# Interface variants of an antibody Fv against an ARS-binding protein 1 N-terminal domain-containing protein

The starting design was an antibody Fv that sat across a patch of helices and loops on its target, the ARS-binding protein 1 N-terminal domain-containing protein of *Phytophthora parasitica*. All structures and binding effects described here were computed, and none was measured.

Target sequence, possibly one domain of the protein: MPASRLAKTMSEKKEVVTWIEQHGEAPARAATFFQNERGWKISAAQVCYWWKQRDAIKKTPVSNLRLKGAGASRA

Starting design: VH: QVQLVQSGAEVKKPGSSVKVSCKASGGSFSDYPIHWVRQAPGQGLEYLGYINPGDGRTNYNEKFKGRVTITADKSTSTAYMELSSLRSEDTAVYYCARPRFEYGSGGEDYWGQGTMVTVSS VL: DVVMTQSPLSLPVTLGQPASISCRSSQSLLSLFGITYFYWFQQRPGQSPRRLIYKVSNRASGVPDRFSGSGSGTDFTLKISRVEAEDVGVYYCMQGVQAPYTFGQGTKLEIK

The predicted pose of the binder on its target:
């Protein structure tokens, strides 16, 4: 599995849930924020789902997902 | 058009508690978090934490863990910050704020006028 | 905690002249999405703080274009091209990358 694709997806989820926690915003506003900042196509429903699973998302090591060919790891 | 109005100045003794109120008007109280920041006399800004009134979420600076409690009452559009076990170094102006961290916020961030809390024997 | 270090802490400036304030963070403020959660606040005498700059270089609503922000990674700068009397106050940098939010010590700008 290309490590950059899979690790990027988990890293993106981690950043979104961290942003919601740090700023105290509703999950729907995170969807709007990241869409406007990067053209990232995520829905409020997707972000709400990630938010509900935030403990699992935060615990998942990014380095394990990036072992195939990734040069940077922080887990 | 959002306005945040805080309760008046307080003088407290060490070991007591203080509860500062922050009443919001001119906007939806539940749509945005309320953050709390303090400023000791002649010093810089220090972050305390937030509450999201829509879902009751709180997040506290770990420096104040166990001493700070932030609450909200949606029926009065009022947030509260309570700091317990007061010490002289807690003497500061306490602010509530709705800072906007998002892109496209051509609008202003909103800050309360500040509440001076003096802790002295 | 991320430490934010401002320089200078005191900045006397002649009216109409430029001013520059530096802020250094103890770690990179760049997110995975390339967003740098770095802010400048202004506090005029006797007033509450207000946001001047968000995301390094974007002026908040109502902020004059004589204010500009720049920088990346750990090193950031606020510039005022021509200081006016209303610019007197204390300027704070802030990071929003890692909880808790942390501020620099403040830079007091005065007209000399």
């Amino acid at each position: 599995m290309p490590a950059s694709r899979l690790a990027k997806t988990m890293s993106e989820k981690k950043e979104v849930v961290t942003w919601i926690e740090q700023h105290g915003e509703a999950p729907a506003r995170a969807a709007t924020f990241f869409q406007n900042e990067r053209g990232w196509k995520i829905s409020a429903a997707q972000v709400c789902y990630w938010w509900k699973q935030r403990d699992a998302i935060k615990k998942t090591p990014v380095s394990n997902l990036r072992l195939k060919g990734a040069g940077a790891s922080r887990a | 058009q959002v306005q945040l109005v805080q309760s008046g100045a307080e003088v407290k003794k060490p070991g007591s508690s203080v509860k500062v109120s922050c009443k919001a008007s001119g906007g939806s109280f539940s749509d945005y978090p309320i953050h709390w920041v303090r400023q000791a006399p002649g010093q810089g800004l220090e972050y305390l934490g937030y509450i999201n009134p829509g879902d009751g979420r709180t997040n506290y600076n770990e420096k104040f863990k166990g001493r700070v409690t932030i609450t909200a009452d949606k029926s009065t559009s009022t947030a509260y910050m309570e700091l317990s076990s007061l010490r002289s170094e807690d003497t500061a102006v306490y602010y509530c704020a709705r800072p906007r961290f998002e892109y496209g916020s051509g609008g202003e961030d909103y800050w309360g006028q500040g509440t001076m809390v003096t802790v002295s024997s | 905690d991320v430490v934010m270090t401002q320089s200078p802490l005191s900045l006397p400036v002649t009216l109409g002249q430029p001013a520059s304030i530096s802020c250094r963070s103890s770690q990179s403020l760049l997110s995975l999405f390339g967003i740098t959660y770095f802010y400048w606040f202004q506090q005029r005498p006797g007033q509450s703080p207000r946001r001047l700059i968000y995301k390094v270089s974007n002026r908040a609503s109502g902020v004059p274009d004589r204010f500009s922000g720049s920088g990346s990674g750990t090193d950031f700068t606020l510039k005022i091209s021509r200081v006016e009397a209303e610019d007197v106050g204390v300027y704070y940098c802030m990071q929003g990358v890692q909880a808790p939010y942390t501020f620099g010590q403040g830079t007091k700008l005065e007209i000399k």

Numbering runs sequentially along each chain and follows no antibody scheme.

Heavy Pro33, Tyr50, Asn52 and Arg57 gathered around target Ile20 to Glu25, where a helix gave way to a loop, and the last three hydrogen-bonded to its backbone. In CDR-H3, heavy Phe101 lay against target His23, and heavy Glu102 formed a salt bridge with target Arg29. The light chain held target Gln22 through CDR-L3, spread CDR-L1 over target Glu15, Trp19, Phe33, Phe34 and Arg38, and paired its Lys55 with target Glu37. This design was the first baseline, the running best against which each round was compared.

## Round 1

Heavy p.Pro33Glu and heavy p.Tyr50Leu together ranked far worse than the baseline. The proline had rested on target Gly24 and Glu25, while the tyrosine had covered target His23 and Gly24 and hydrogen-bonded to the Glu21 backbone. The variant could not be placed reliably. Leucine lacks a hydroxyl, and the new glutamate may have been repelled by target Glu25.

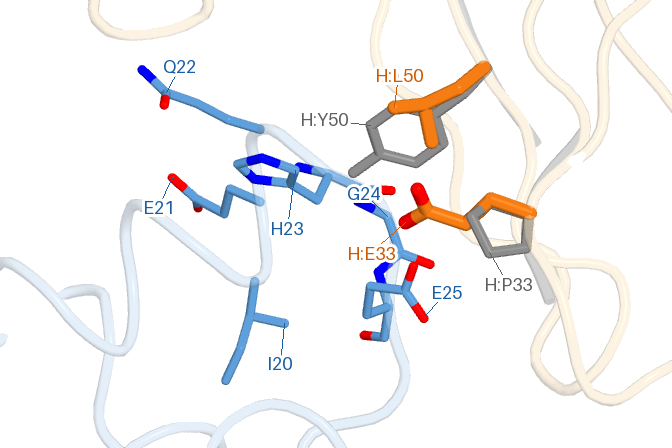
Heavy p.Pro33Glu and p.Tyr50Leu overlaid on the baseline pose near target Ile20 to Glu25, with old side chains gray, new ones orange and target residues blue. Dashes in these pictures mark polar contacts in a single prediction; the discussion ignores those that don't recur across predictions.

## Round 2

Heavy p.Pro33Glu, now paired with light p.Tyr101Phe, was predicted to be severely damaging. Light Tyr101 had leaned on target Gln22 and hydrogen-bonded to its backbone, a bond the phenylalanine ring cannot supply. No dependable pose emerged. The swap shared with round 1 cast suspicion on the glutamate, although it was not tested alone.

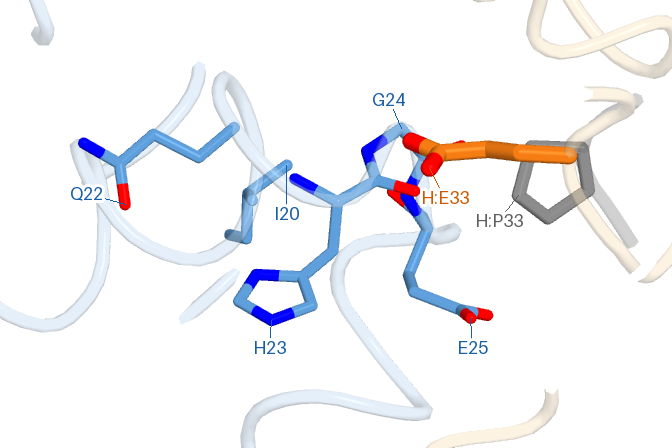
Heavy p.Pro33Glu overlaid on the baseline pose beside target Gly24 and Glu25.

## Round 3

With heavy p.Tyr103Gly and light p.Gly96Ser, the modelled interaction got stronger, and both swaps entered the baseline. Heavy Tyr103 had lain against target Phe33, Asn36 and Glu37, contacts that glycine largely gave up. Light Gly96 had only grazed target Gln22 and His23, whereas serine hydrogen-bonded to the histidine and, through its own backbone, to the glutamine. Light Phe33 also reached target Thr18. The new polar bonds plausibly outweighed the lost aromatic packing, though removing the tyrosine may itself have helped.

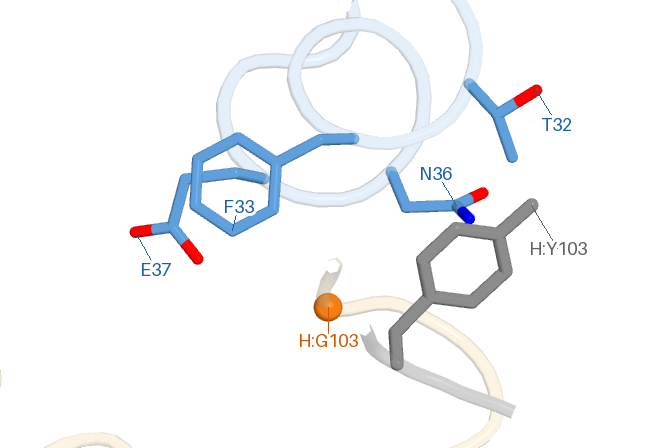
Heavy p.Tyr103Gly with target Phe33, Asn36 and Glu37.

## Round 4

The variant carrying heavy p.Asp31Glu and light p.Leu30Met was superior by the score and became the baseline. Either acid at heavy position 31 merely brushed target Glu25, Ala26 and Arg29, and neither residue at light position 30 touched the target consistently. Light Val97 lost its backbone hydrogen bond to target Gln22. The contacts did not explain the gain.

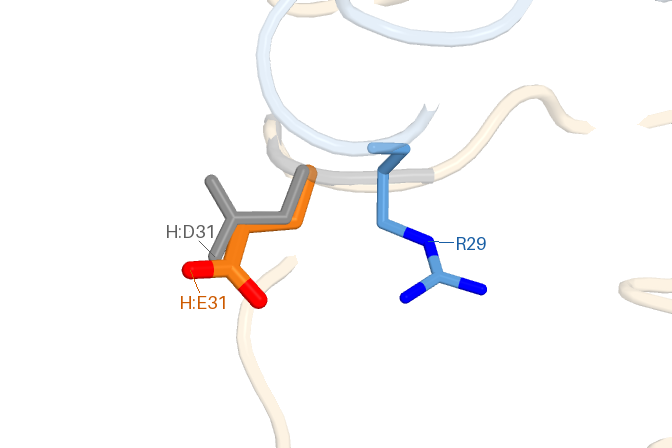
Heavy p.Asp31Glu near target Arg29.

## Round 5

Combining heavy p.Tyr50Leu with heavy p.Arg57His made the modelled interaction much weaker. Leucine still covered target His23 and Gly24 but made no bond to the Glu21 backbone. Histidine kept the arginine's contact with target Trp51 and touched Gly24, yet lost the bonds to the Ile20 and Glu25 backbone.

New hydrogen bonds from heavy Asp55 to target Trp51 and from heavy Asn59 to the target Glu21 backbone did not compensate, and light Phe33 and Ser96 also shed contacts. Packing here was apparently a poor substitute for the original bonds to the main chain.

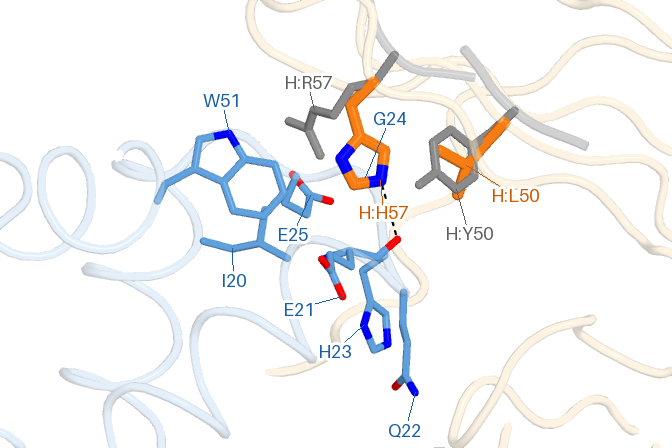
Heavy p.Arg57His and p.Tyr50Leu with target Ile20 to Glu25 and Trp51.

## Round 6

Heavy p.Tyr50Ser with light p.Tyr37Gln was far inferior by the score. Light Tyr37 had nestled against target Trp19, His23 and Phe33, an aromatic surface well suited to another ring. Both swaps traded a ring for a smaller polar group, and serine was probably too short to reach the target Glu21 backbone. The variant's placement was too uncertain to confirm this.

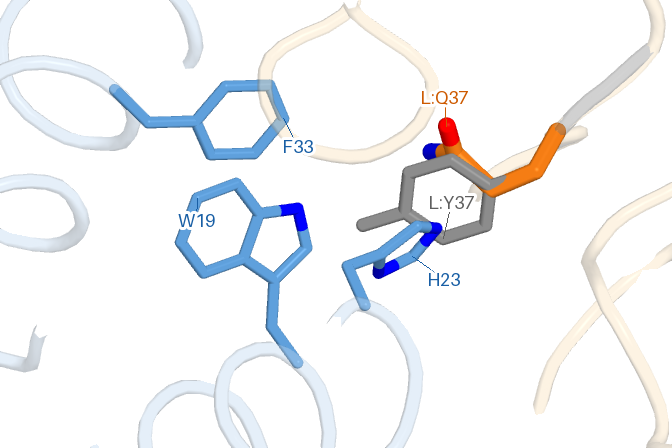
Light p.Tyr37Gln overlaid on the baseline pose among target Trp19, His23 and Phe33.

## Round 7

The design with heavy p.Asn52Gln and light p.Ser96Tyr was expected to be a much weaker binder. Heavy Asn52 had hydrogen-bonded to the target Gly24 backbone, and light Ser96 to target Gln22 and His23. No trustworthy pose was obtained. An extra methylene could have misaligned the amide, and tyrosine may have crowded a site that fitted serine.

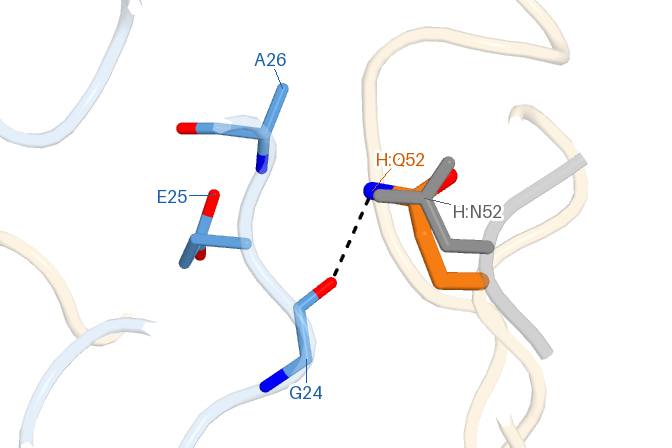
Heavy p.Asn52Gln beside target Gly24, Glu25 and Ala26.

## Round 8

Swapping in heavy p.Tyr50Gly and light p.Ile35Phe gave a design that ranked far worse. Glycine removed the whole side chain that had engaged target Glu21, His23 and Gly24. Light Ile35 had touched target Arg38 in this baseline, and a bulkier ring may not have fitted there. Without a reliable pose, the new contacts remained unknown.

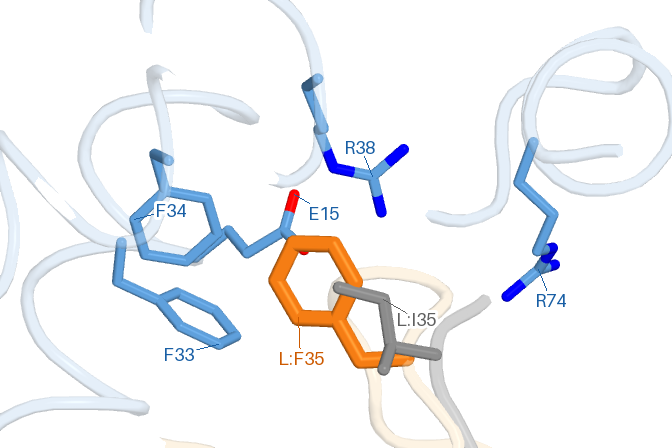
Light p.Ile35Phe overlaid on the baseline pose near target Phe33, Phe34 and Arg38.

## Round 9

Heavy p.Asn52Arg plus light p.Phe33Pro was predicted to be highly damaging. Light Phe33 had lain along target Lys14, Glu15 and Thr18, with its backbone hydrogen-bonded to target Arg38. Proline removed the aromatic surface and may have reshaped CDR-L1, while arginine was probably too long to reproduce the asparagine's bond to target Gly24. The complex was not modelled with confidence.

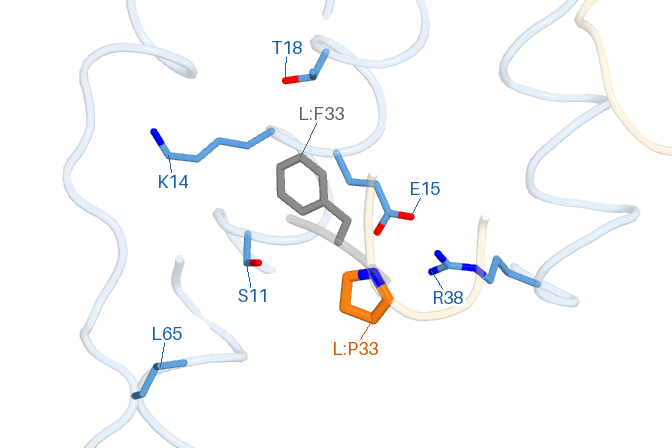
Light p.Phe33Pro with target Lys14, Glu15, Thr18 and Arg38.

## Round 10

After heavy p.Glu102Ser and light p.Ser96Gly, the modelled interaction got weaker. Heavy Glu102 had formed a salt bridge with target Arg29 and touched Phe33, although it sat near the like-charged target Glu25. Serine instead contacted target Trp19 and hydrogen-bonded to Glu25. Light Gly96 gave up the bonds to target Gln22 and His23, and light Phe33 lost target Lys14 and Thr18. Easing the charge repulsion apparently did not repay these combined losses.

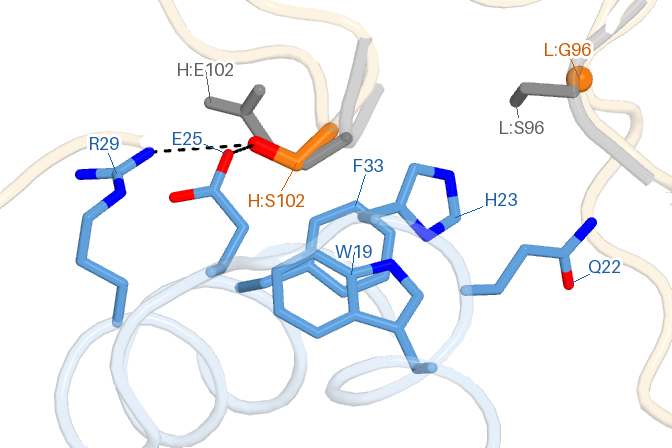
Heavy p.Glu102Ser and light p.Ser96Gly with target Trp19, Gln22, His23, Glu25, Arg29 and Phe33.

## Round 11

Light p.Phe33Arg and light p.Ser96Tyr ranked far worse as a pair. Arginine might have complemented target Glu15, but it replaced a ring that had also lain near the positively charged target Lys14 and Arg38. The tyrosine again displaced a small hydrogen-bonding residue, as in round 7. The pose was unresolved, and either swap could have been responsible.

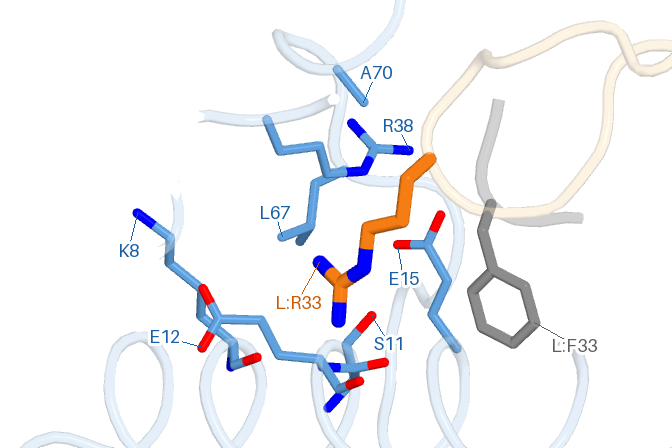
Light p.Phe33Arg overlaid on the baseline pose near target Glu12, Glu15 and Arg38.

## Round 12

The single swap light p.Ala99Leu was predicted to be advantageous and joined the baseline. Alanine had scarcely reached target Gln22, whereas leucine settled against it, probably filling spare room beside CDR-L3. Light Val97 regained its backbone bond to that glutamine, light Ser31 hydrogen-bonded to target Glu15, and light Phe33 shifted from target Lys14 and Thr18 toward Ser11. Heavy Tyr50 lost touch with target His23. Some of the benefit may therefore have come from a wider resettling of the interface.

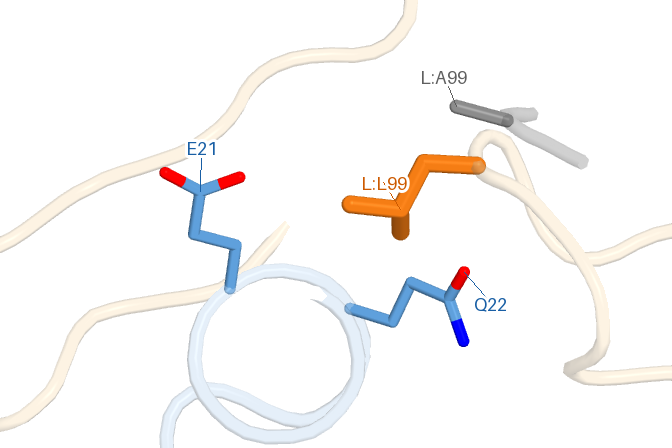
Light p.Ala99Leu beside target Glu21 and Gln22.

## Round 13

Heavy p.Tyr50Gln alone was far inferior by the score. Tyrosine had covered target Gly24 while bonding to the Glu21 backbone, and the variant yielded no credible pose. Glutamine can also donate hydrogen bonds, so the ring's reach and rigidity probably mattered as well. This isolated swap suggested that losing the tyrosine had contributed in rounds 1, 5, 6 and 8.

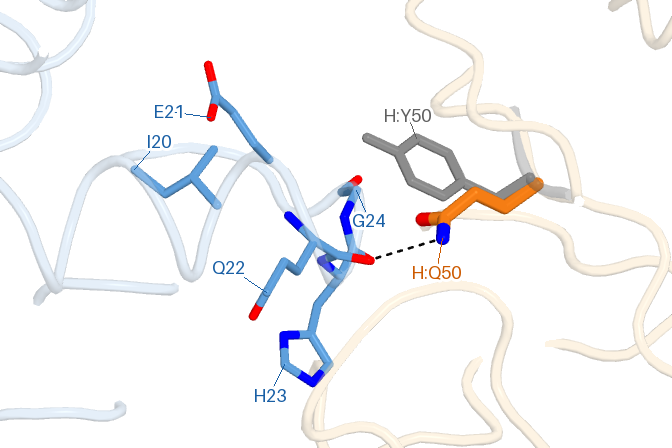
Heavy p.Tyr50Gln with target Ile20 to Gly24.

## Round 14

Heavy p.Arg57Leu with light p.Ile35Phe was expected to give a much weaker binder. A leucine side chain could not replace the arginine's hydrogen bonds to the target Ile20 and Glu25 backbone. Light Ile35 had by now settled on target Phe33 and Phe34, where another ring was chemically reasonable but perhaps too large. No firm placement was available to test that idea.

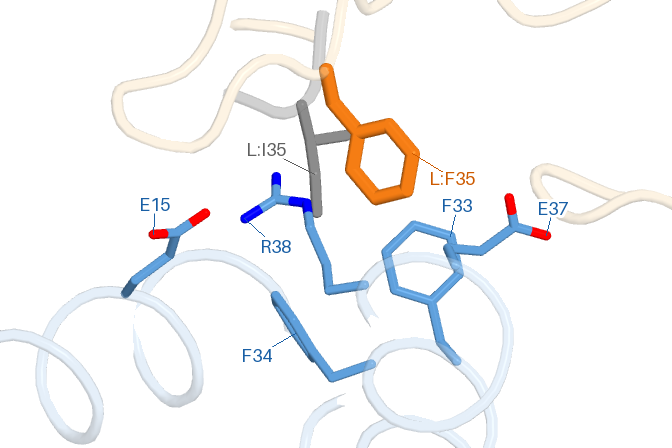
Light p.Ile35Phe near target Phe33, Phe34, Glu37 and Arg38.

## Round 15

The pairing of heavy p.Arg57Lys and light p.Ser96Gly ranked far worse. Lysine kept the charge but lacked the flat guanidinium group, which can donate several hydrogen bonds and lie against a ring such as target Trp51. Glycine removed the hydroxyl available to target His23. The pose was uncertain, but the milder decline with the same glycine swap in round 10 hinted that lysine contributed.

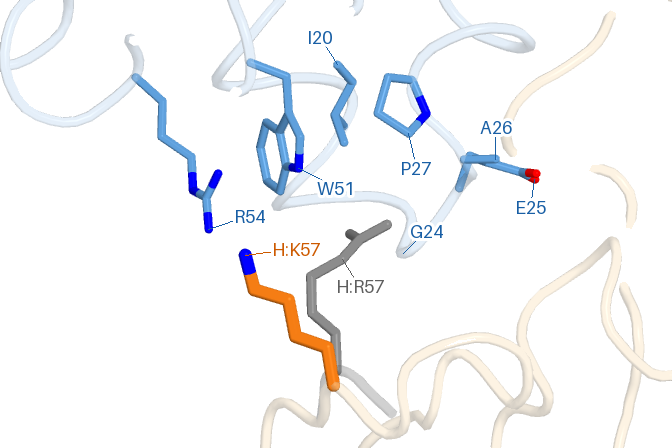
Heavy p.Arg57Lys overlaid on the baseline pose near target Ile20, Glu25 and Trp51.

## Round 16

Heavy p.Tyr32Asp and light p.Gly34Asn were predicted to be tolerated, ranking about level with the baseline, and were not carried forward. Aspartate exchanged the tyrosine's packing against target Arg29 for a salt bridge, but brought negative charge close to target Glu25. Light Asn34 made a backbone hydrogen bond to target Arg38, which glycine had only skimmed. Gains and costs may have cancelled.

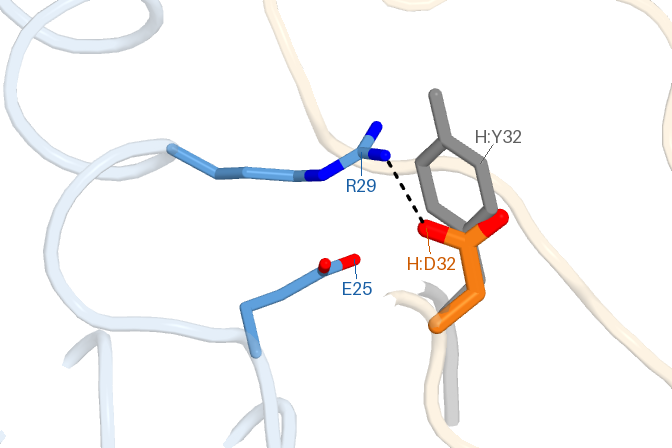
Heavy p.Tyr32Asp with target Glu25 and Arg29.

## Round 17

With light p.Ser96Leu alone, the modelled interaction got weaker. Serine had hydrogen-bonded to target His23, whereas the larger leucine made only glancing contact with target Gln22 and His23. Heavy Arg100 no longer sat close to the like-charged target Arg29, but any relief was insufficient. Together with the glycine and tyrosine variants, this suggested a preference for a small hydrogen-bonding side chain.

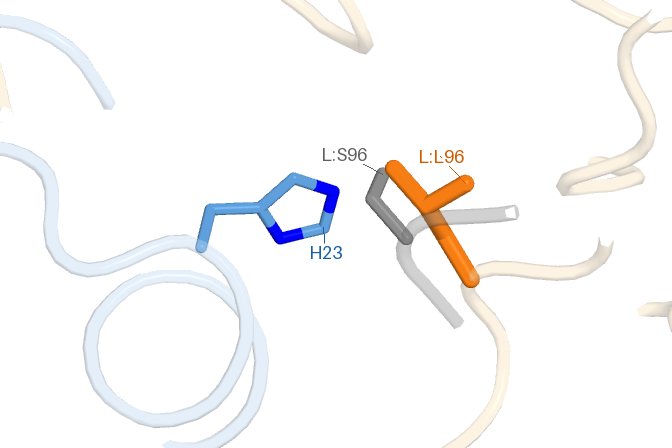
Light p.Ser96Leu beside target His23.

## The best design

The round 12 variant was the best overall and ranked far better than the start. It carried heavy p.Asp31Glu and p.Tyr103Gly, with light p.Leu30Met, p.Gly96Ser and p.Ala99Leu. Its interface was predicted with moderate confidence.

Final design: VH: QVQLVQSGAEVKKPGSSVKVSCKASGGSFSEYPIHWVRQAPGQGLEYLGYINPGDGRTNYNEKFKGRVTITADKSTSTAYMELSSLRSEDTAVYYCARPRFEGGSGGEDYWGQGTMVTVSS VL: DVVMTQSPLSLPVTLGQPASISCRSSQSLMSLFGITYFYWFQQRPGQSPRRLIYKVSNRASGVPDRFSGSGSGTDFTLKISRVEAEDVGVYYCMQSVQLPYTFGQGTKLEIK

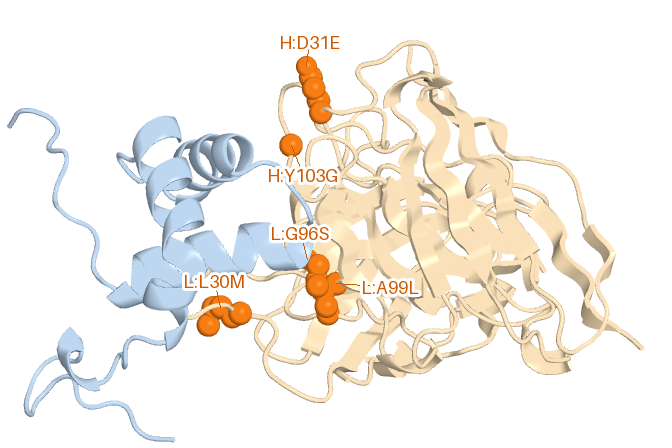
The whole final complex, with the target pale blue, the binder pale orange and side chains that differ from the start as orange spheres.

## What the target wanted from a binder

The predictions favored precise hydrogen bonding to the target backbone from Ile20 to Glu25. This came from a hydroxyl-bearing ring at heavy Tyr50, a short amide at heavy Asn52 and a guanidinium at heavy Arg57, with compact heavy Pro33 alongside. Of these, only the tyrosine was tested alone. Around target Gln22 and His23, the predictions favored a small polar residue at light position 96 and leucine over alanine at light position 99, supported by light Tyr101.

The preferred design also kept light Phe33, Ile35 and Tyr37 as hydrophobic or aromatic cover for the helices, and salt bridges from heavy Glu102 to target Arg29 and from light Lys55 to target Glu37. Heavy positions 32 and 103 appeared not to need a ring.

The clearest changes to avoid were replacing heavy Tyr50 and putting a bulky hydrophobic residue at light position 96. Paired swaps argued more tentatively against an acid at heavy position 33, longer residues at heavy position 52, any tested substitute for heavy Arg57, phenylalanine at light position 35, and loss of the CDR-L1 aromatic rings.